# Antibody Fv design against a HicA family toxin

The target was a type II toxin-antitoxin system HicA family toxin from a Deltaproteobacteria bacterium.

Target sequence: MARLTTSHAEKIAAKLGITPEKGRKHERVYIRWAGKIIASYGLRRGSRELSHDYVVSQIFITIRQAMDLARCPTSRDEYFETLRMHGHIPRE

Starting Fv, numbered sequentially along each chain: VH: EVQLVESGGGLVKPGGSLRLSCAASGFTFSEDQMNWVRQAPGKGLEWVGRIREKPISNPTDYAAPVKGRFTISRDDSKNTLYLQMNSLKSEDTAVYYCTTPPQPDDDGGGKQYWGQGTLVTVSS VL: QSVLTQPPSVSGAPGQRVTISCTGSSSKKGLGDVVYWYQQLPGTAPKLIIYGNNNRPSGVPDRFSASKSGPSASLAITGLQAEDEADYYCQSYDLRPSYSEVFGTGTKVTVL

Predicted complex (target, then binder):
Amino acid sequence: MARLTTSHAEKIAAKLGITPEKGRKHERVYIRWAGKIIASYGLRRGSRELSHDYVVSQIFITIRQAMDLARCPTSRDEYFETLRMHGHIPRE
Amino acid sequence: EVQLVESGGGLVKPGGSLRLSCAASGFTFSEDQMNWVRQAPGKGLEWVGRIREKPISNPTDYAAPVKGRFTISRDDSKNTLYLQMNSLKSEDTAVYYCTTPPQPDDDGGGKQYWGQGTLVTVSS
Amino acid sequence: QSVLTQPPSVSGAPGQRVTISCTGSSSKKGLGDVVYWYQQLPGTAPKLIIYGNNNRPSGVPDRFSASKSGPSASLAITGLQAEDEADYYCQSYDLRPSYSEVFGTGTKVTVL
Repeated sequence: MARLTTSHAEKIAAKLGITPEKGRKHERVYIRWAGKIIASYGLRRGSRELSHDYVVSQIFITIRQAMDLARCPTSRDEYFETLRMHGHIPRE
Repeated sequence: EVQLVESGGGLVKPGGSLRLSCAASGFTFSEDQMNWVRQAPGKGLEWVGRIREKPISNPTDYAAPVKGRFTISRDDSKNTLYLQMNSLKSEDTAVYYCTTPPQPDDDGGGKQYWGQGTLVTVSS
Repeated sequence: QSVLTQPPSVSGAPGQRVTISCTGSSSKKGLGDVVYWYQQLPGTAPKLIIYGNNNRPSGVPDRFSASKSGPSASLAITGLQAEDEADYYCQSYDLRPSYSEVFGTGTKVTVL
């Protein structure tokens, strides 16, 4: 029953130190590594709280990992390590 | 109004090649992931693959049965998605749909767009 | 490749409730975290009716609902109507070793 909300999607951007940018329809969060955009997701706001579960496939993590990133226990560095382990950024 | 229109389907012999196109309009194509989904006649839906948006340099992912034989590409200047199919097999016979990913809509619903599909028949 | 198993068919009289299960190929590790549901009317492209486990797109009647519990997901249709006669598919995804999506085997709903 885990569910990612607008609030979680906003907190993920904040945890990563990213200010959402104006896209053509919606704000977008661009995740950068070594100056390159490696992931992005749409941040949607509406008249009611919206599901953002789709975000997890766009940033390469599980819903649990996204919740942990949004709330507290997962740091920015731990998120990038997950991406490195999964081949989305270069290994050292 | 969002439209997705597939084309390029037809009859091809096993081992042959075919290129499908999906013309997109009514949204910012370059900022969205795009997918290919197929459905064999009388059968269920099967994911074929996806191509990610331009800002992350268009990485692709493929279903196991097509990996190495199919290539997804896009031309954002023409708002067109492509599926290059090589080494075709009879089990590739299907209607091929292009789709956007399911996403929430500002009005509190979800949105996903599908084309009407194009038929590919692989037959000797 | 992952497989999502659905019953081949379910049926009900008008006004009844029907449910459609969606279960992963391995017992406890089948579904990914997020499940989508699609309705496909005869001769048409599929239509998204549930996203993000339990959210309805605009225009989808509230008699459609869904839930997910562990390795299983369920779509429920209450107040069954003739126009609900269609094929229904669940969909989920895997992130490792590489990204992939998987549709369920499909369920034909018949209104008696």

All structures and binding changes described here were predicted by a computational model, not observed in experiments.

Mutant 1. The light-chain Y36N mutation was predicted to hurt binding. Y36, in CDR-L1, had only grazed target Y54, yet with asparagine there the complex could not be modelled reliably. So slight a contact did not explain the loss; the ring may have supported the surrounding loops.

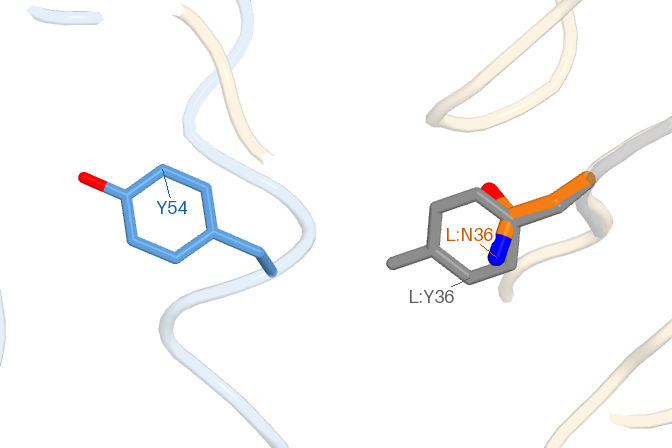
Light-chain Y36N laid onto the earlier pose near target Y54, with the old side chain gray, the new one orange and target residues blue. Here and below, any dashes link polar atoms that lie close in one sampled model; the text counts only contacts that most of the models share.

Mutant 2. Heavy-chain R52T and light-chain D33I together lowered the predicted affinity. R52, in CDR-H2, had hydrogen-bonded to the backbone of target Q58, and D33, in CDR-L1, to that of target I63. Threonine is much shorter than arginine and isoleucine has no polar group, so both bonds were probably lost. No dependable pose emerged, and the two effects could not be separated.

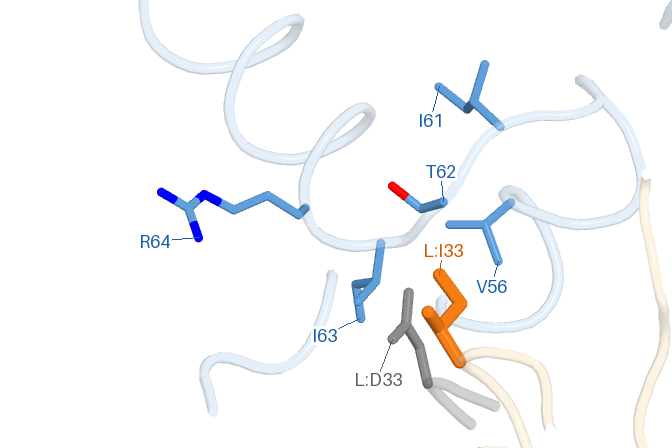
Light-chain D33I with target V56, I61, T62, I63 and R64.

Mutant 3. With light-chain N53E and Y99L, binding was expected to be stronger than the running best's. In CDR-L2, N53 had brushed target A2 and D53, whereas glutamate lay against target R3, a suitable partner for an acid. In CDR-L3, leucine kept the tyrosine's contact with target S57 and added the hydrophobic F60, while light-chain L95 gained target H86. Either mutation could have driven the gain, and both were carried forward.

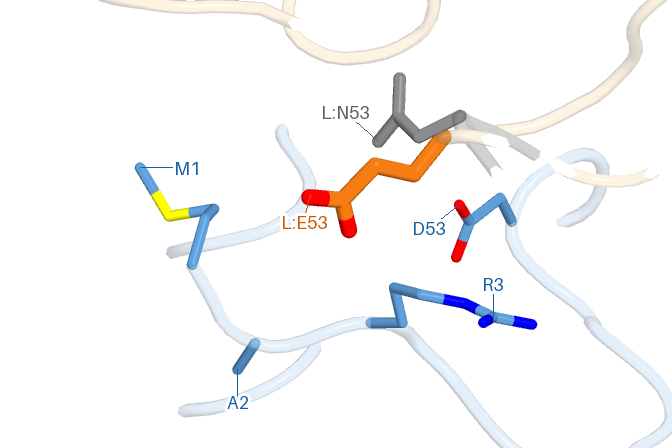
Light-chain N53E with target M1, A2, R3 and D53.

Mutant 4. After heavy-chain R52N, the modelled binder held the target far more loosely than the running best did. R52 had been only in marginal contact with target S40, Q58 and F60, but the asparagine mutant could not be placed with confidence. The long, charged side chain may have mattered in ways those contacts did not show.

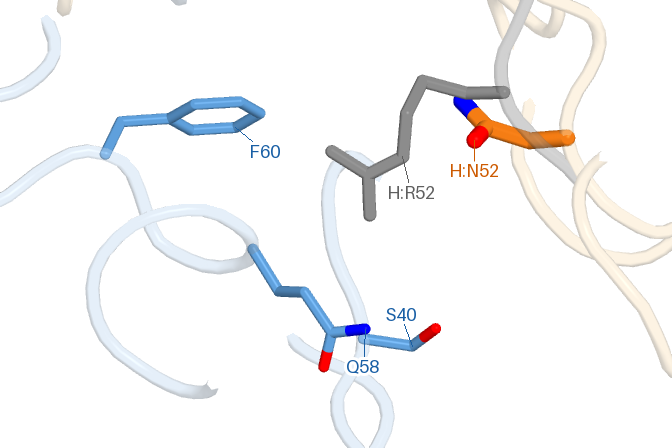
Heavy-chain R52N with target S40, Q58 and F60.

Mutant 5. Light-chain S98R left the Fv a stronger predicted binder. This CDR-L3 serine had made no lasting contact. Arginine lay against target G87 and H88 and hydrogen-bonded to the G87 backbone, while its own backbone bonded to that of target H86. The pose shifted: heavy-chain E53 lost target R28 and S40, heavy-chain P55 lost target Y30, and light-chain E53 came close to the like-charged target D53. The new hold apparently outweighed these costs, and this became the running best.

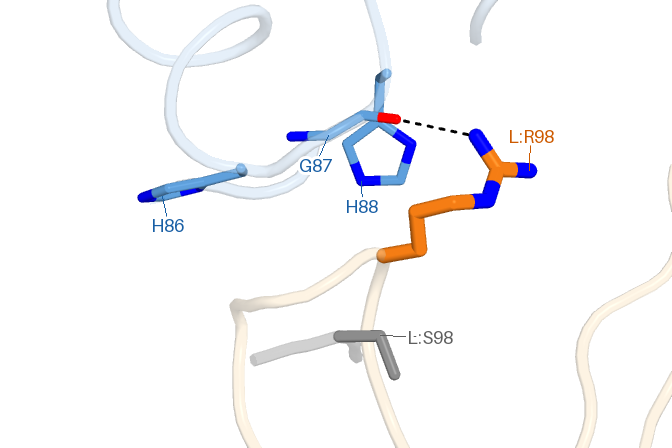
Light-chain S98R with target H86, G87 and H88.

Mutant 6. The heavy-chain D107G mutation hurt binding in the model. Neither residue at this CDR-H3 position touched the target consistently, and heavy-chain E53 and P55 regained their earlier partners, so contacts did not account for the result. Glycine may have made the loop too flexible, or the negative charge may have been useful at a distance.

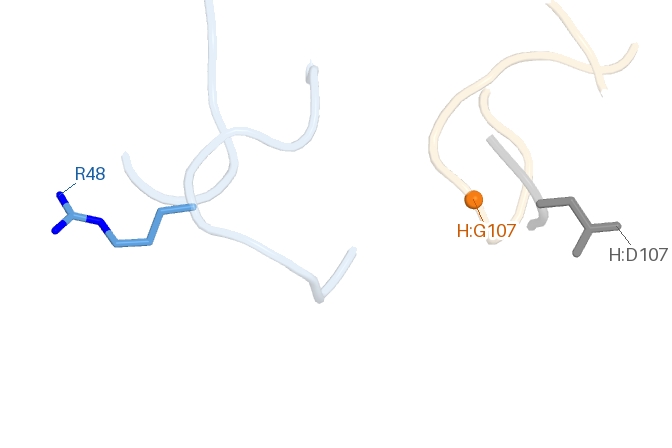
Heavy-chain D107G with target R48.

Mutant 7. With light-chain R96W, predicted affinity was neither raised nor lowered. Both side chains at this CDR-L3 position rested on target H86. Heavy-chain contacts with target S40 and Y30 returned, while light-chain L95 lost H86 and light-chain R98 lost part of its hold on H86 and G87. These changes may have cancelled out, and R96 was retained.

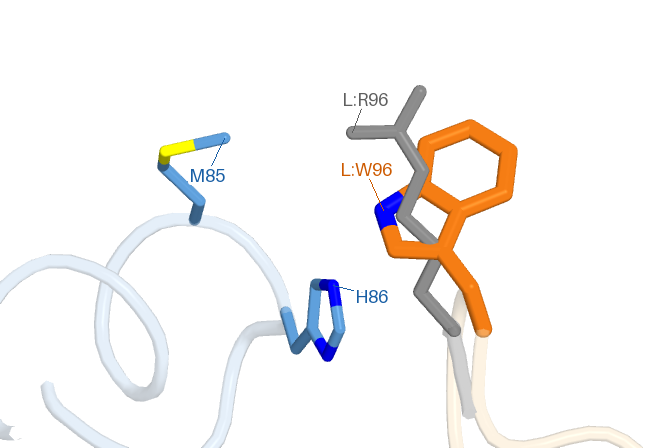
Light-chain R96W with target M85 and H86.

Mutant 8. For light-chain L99W, binding was expected to be much weaker than the running best's. Leucine had touched target S57 and F60, but tryptophan kept only S57. Light-chain L95 also lost F60, and light-chain R98 lost contacts with target H86 and G87. The bulky ring probably displaced CDR-L3, and new bonds from heavy-chain R52 and E53 did not compensate.

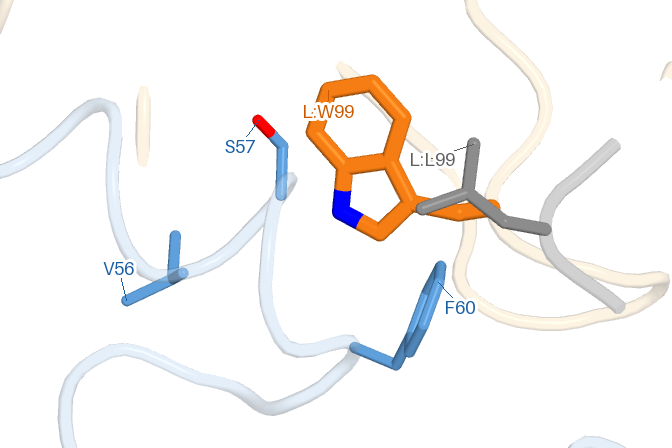
Light-chain L99W with target V56, S57 and F60.

Mutant 9. After heavy-chain D106T, the Fv was predicted to grip the target more loosely. The CDR-H3 aspartate had skimmed target K25, H26 and R44, whereas threonine skimmed only R44. An acid plausibly suited this basic patch even without a salt bridge. A few contacts gained elsewhere did not offset the change.

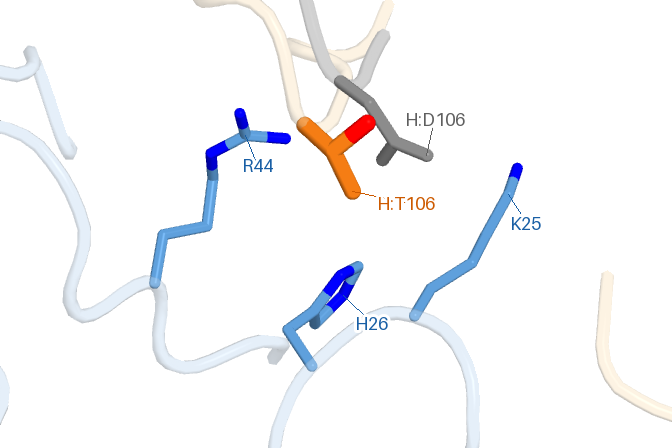
Heavy-chain D106T with target K25, H26 and R44.

Mutant 10. Light-chain R98G and L99Y left the Fv a far weaker binder in the model, which found no reliable pose. Glycine removed the side chain that had engaged target G87 and H88, and tyrosine replaced the leucine that had reached target F60. Both changes affected the same stretch of CDR-L3, and their shares of the loss were unknown.

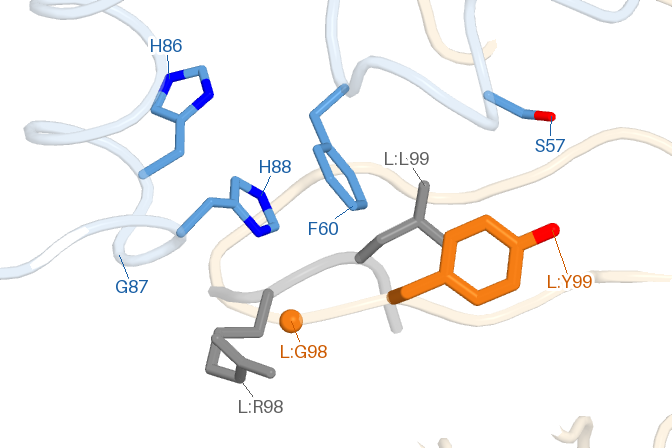
Light-chain R98G and L99Y with target S57, F60, H86, G87 and H88.

Mutant 11. The light-chain L99I mutation was computed to hurt binding. Isoleucine touched target S57 and F60 just as leucine had, but light-chain L95 and R98 lost contacts with target H86, and R98 with G87, while the heavy chain gained some bonds. Branching next to the backbone may have altered the loop. Taken with L99W, this suggested that shape mattered here as well as hydrophobicity.

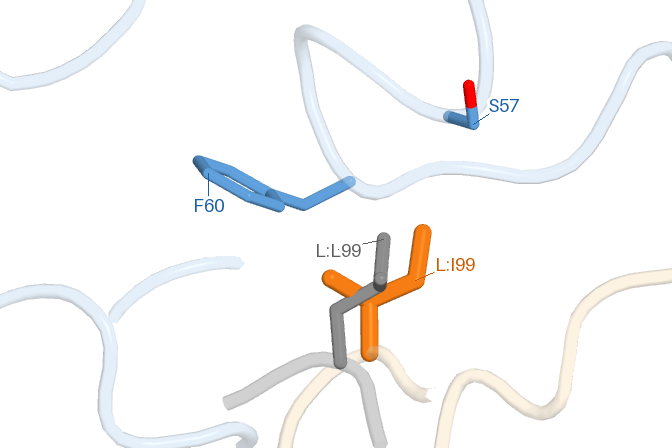
Light-chain L99I with target S57 and F60.

Mutant 12. Heavy-chain P104S lowered the predicted affinity relative to the running best. The CDR-H3 proline had packed against target R44 and Y54, whereas serine merely grazed Y54, although heavy-chain Q103 moved onto that residue. Proline probably supplied both a nonpolar surface and a stiff backbone, neither of which serine offers.

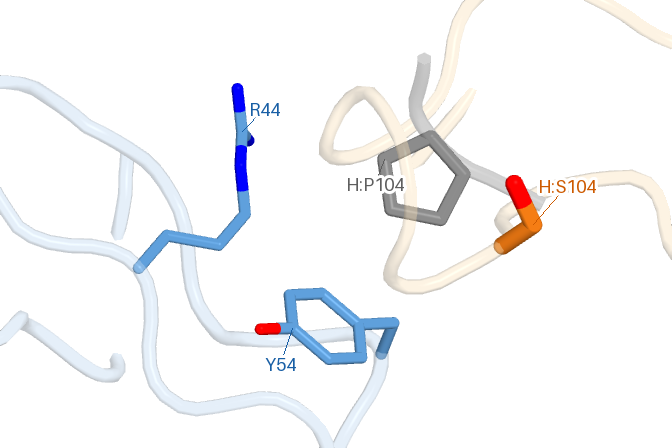
Heavy-chain P104S with target R44 and Y54.

Mutant 13. For light-chain D33E, the expected binding was weaker than the running best's. Aspartate had touched target T62 and I63 and hydrogen-bonded to the I63 backbone. The longer glutamate still touched I63 and formed a salt bridge with target R64, but lost T62 and the hydrogen bond. Light-chain R98 also lost its backbone bond to target H86. The shorter acid's close fit seemed worth more than the new charge pair.

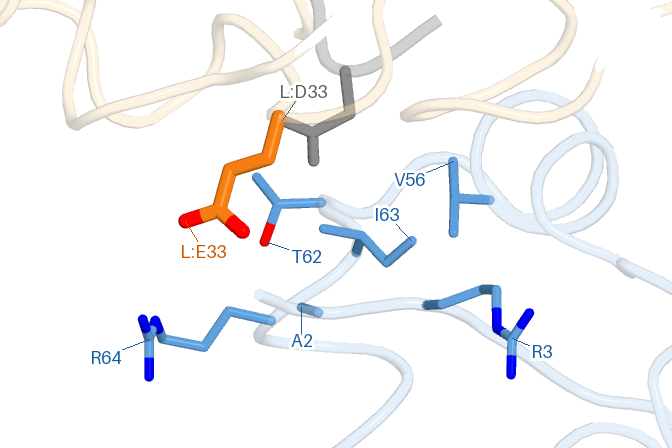
Light-chain D33E with target T62, I63, R64 and nearby residues.

Mutant 14. After light-chain Y36L, the modelled Fv held on less tightly than the running best. Tyrosine had only brushed target S57, and leucine made no consistent contact. As with Y36N, direct contacts explained little. That polar and hydrophobic replacements both fell short suggested a structural role for the ring.

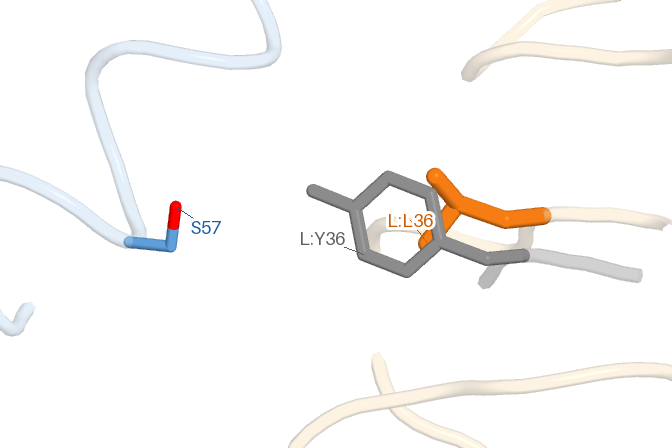
Light-chain Y36L with target S57.

Mutant 15. Light-chain Y93N left the Fv a much weaker predicted binder. The CDR-L3 tyrosine had packed against target S57, which asparagine hardly reached. Light-chain L95 and R98 also lost contacts with target H86, and R98 with G87. The ring may therefore have braced the loop as well as touching the target.

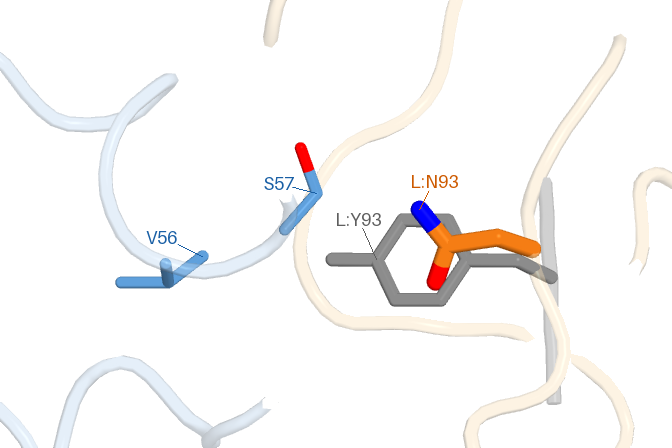
Light-chain Y93N with target V56 and S57.

Mutant 16. Combining light-chain E53D and Y93G was predicted to hurt binding severely. Glutamate had formed a salt bridge with target R3; the shorter aspartate touched target M1 instead and remained near the like-charged target D53. Glycine lost the tyrosine's contact with target S57, and light-chain L95 came away from target F60, I61 and H86. The result resembled that of Y93N, but the cost of E53D alone was not established.

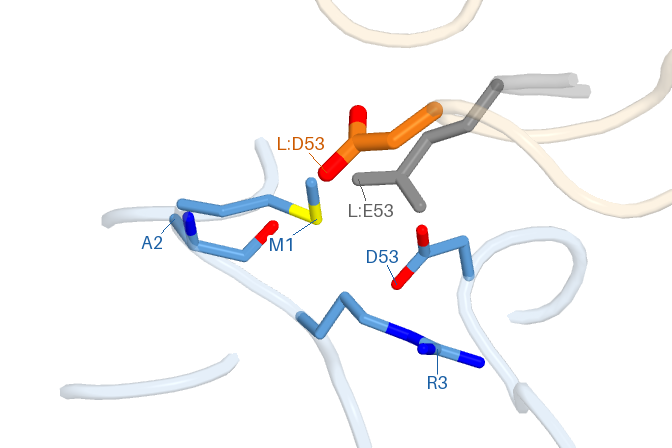
Light-chain E53D with target M1, A2, R3 and D53.

Mutant 17. With heavy-chain I56H, predicted affinity rose above the running best's. This CDR-H2 isoleucine had touched only target I37. Histidine kept that contact, added target A39 and hydrogen-bonded to target S40, so a ring with polar nitrogens appeared to suit this partly polar strand. Light-chain R98 gained a hydrogen bond to target H88, while light-chain L99 lost target S57. The mutation was carried forward.

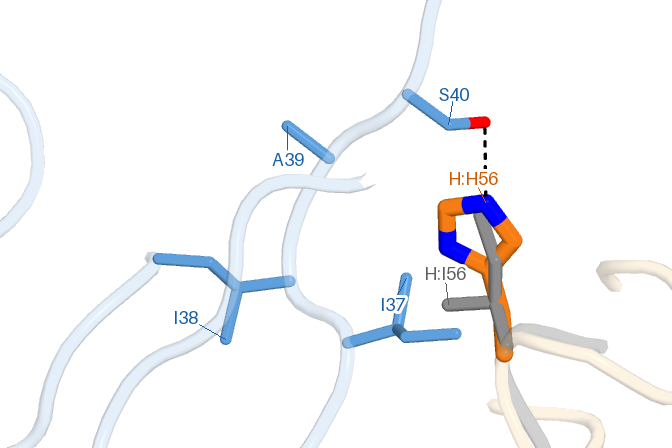
Heavy-chain I56H with target I37, I38, A39 and S40.

Mutant 18. For light-chain R96S, binding was expected to be on par with the running best's. Serine touched target H86 as arginine had, and light-chain Y51 gained a contact with target Y54. Together with R96W, this suggested that the position depended little on size or charge. The mutation was not kept.

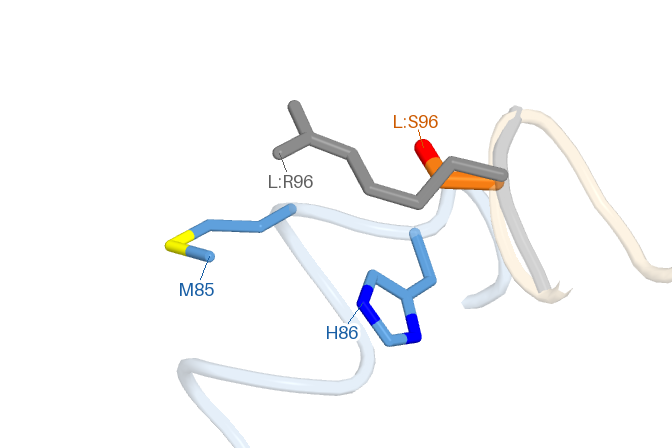
Light-chain R96S with target M85 and H86.

The best design overall was mutant 17, carrying heavy-chain I56H and light-chain N53E, S98R and Y99L. It was predicted to bind far better than the starting Fv, with a confidently modelled interface.

Final sequence: VH: EVQLVESGGGLVKPGGSLRLSCAASGFTFSEDQMNWVRQAPGKGLEWVGRIREKPHSNPTDYAAPVKGRFTISRDDSKNTLYLQMNSLKSEDTAVYYCTTPPQPDDDGGGKQYWGQGTLVTVSS VL: QSVLTQPPSVSGAPGQRVTISCTGSSSKKGLGDVVYWYQQLPGTAPKLIIYGENNRPSGVPDRFSASKSGPSASLAITGLQAEDEADYYCQSYDLRPRLSEVFGTGTKVTVL

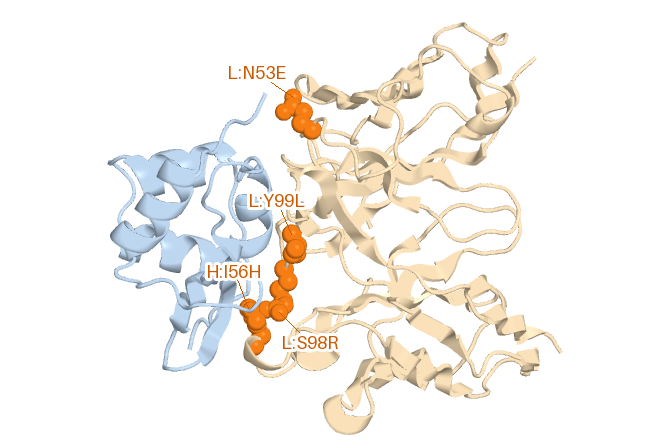
The final complex, with the target pale blue, the binder pale orange and side chains that differ from the start as orange spheres.

For this target, the predictions favored a light-chain CDR-L3 spanning target S57, F60, I61 and H86 to H88. That meant tyrosine at 93, leucine at 99 and arginine at 98 to reach the loop near the target's C-terminus. Light-chain L95 contributed packing but was never varied, and position 96 tolerated very different side chains. Elsewhere on the light chain, the model preferred a short acid at 33 for the target I63 backbone. Glutamate at 53 paired with target R3, though its benefit was never isolated.

On the heavy chain, the predictions favored histidine at 56 against target I37, A39 and S40, proline at 104 against target R44 and Y54, and an acid at 106 near the basic patch.

The changes they disfavored were shrinking light-chain Y93, putting a bulky or beta-branched residue at light-chain 99, and lengthening light-chain D33. Replacing light-chain Y36, heavy-chain R52 or heavy-chain D107 also lowered predicted binding, so having few direct contacts did not make a position safe to change.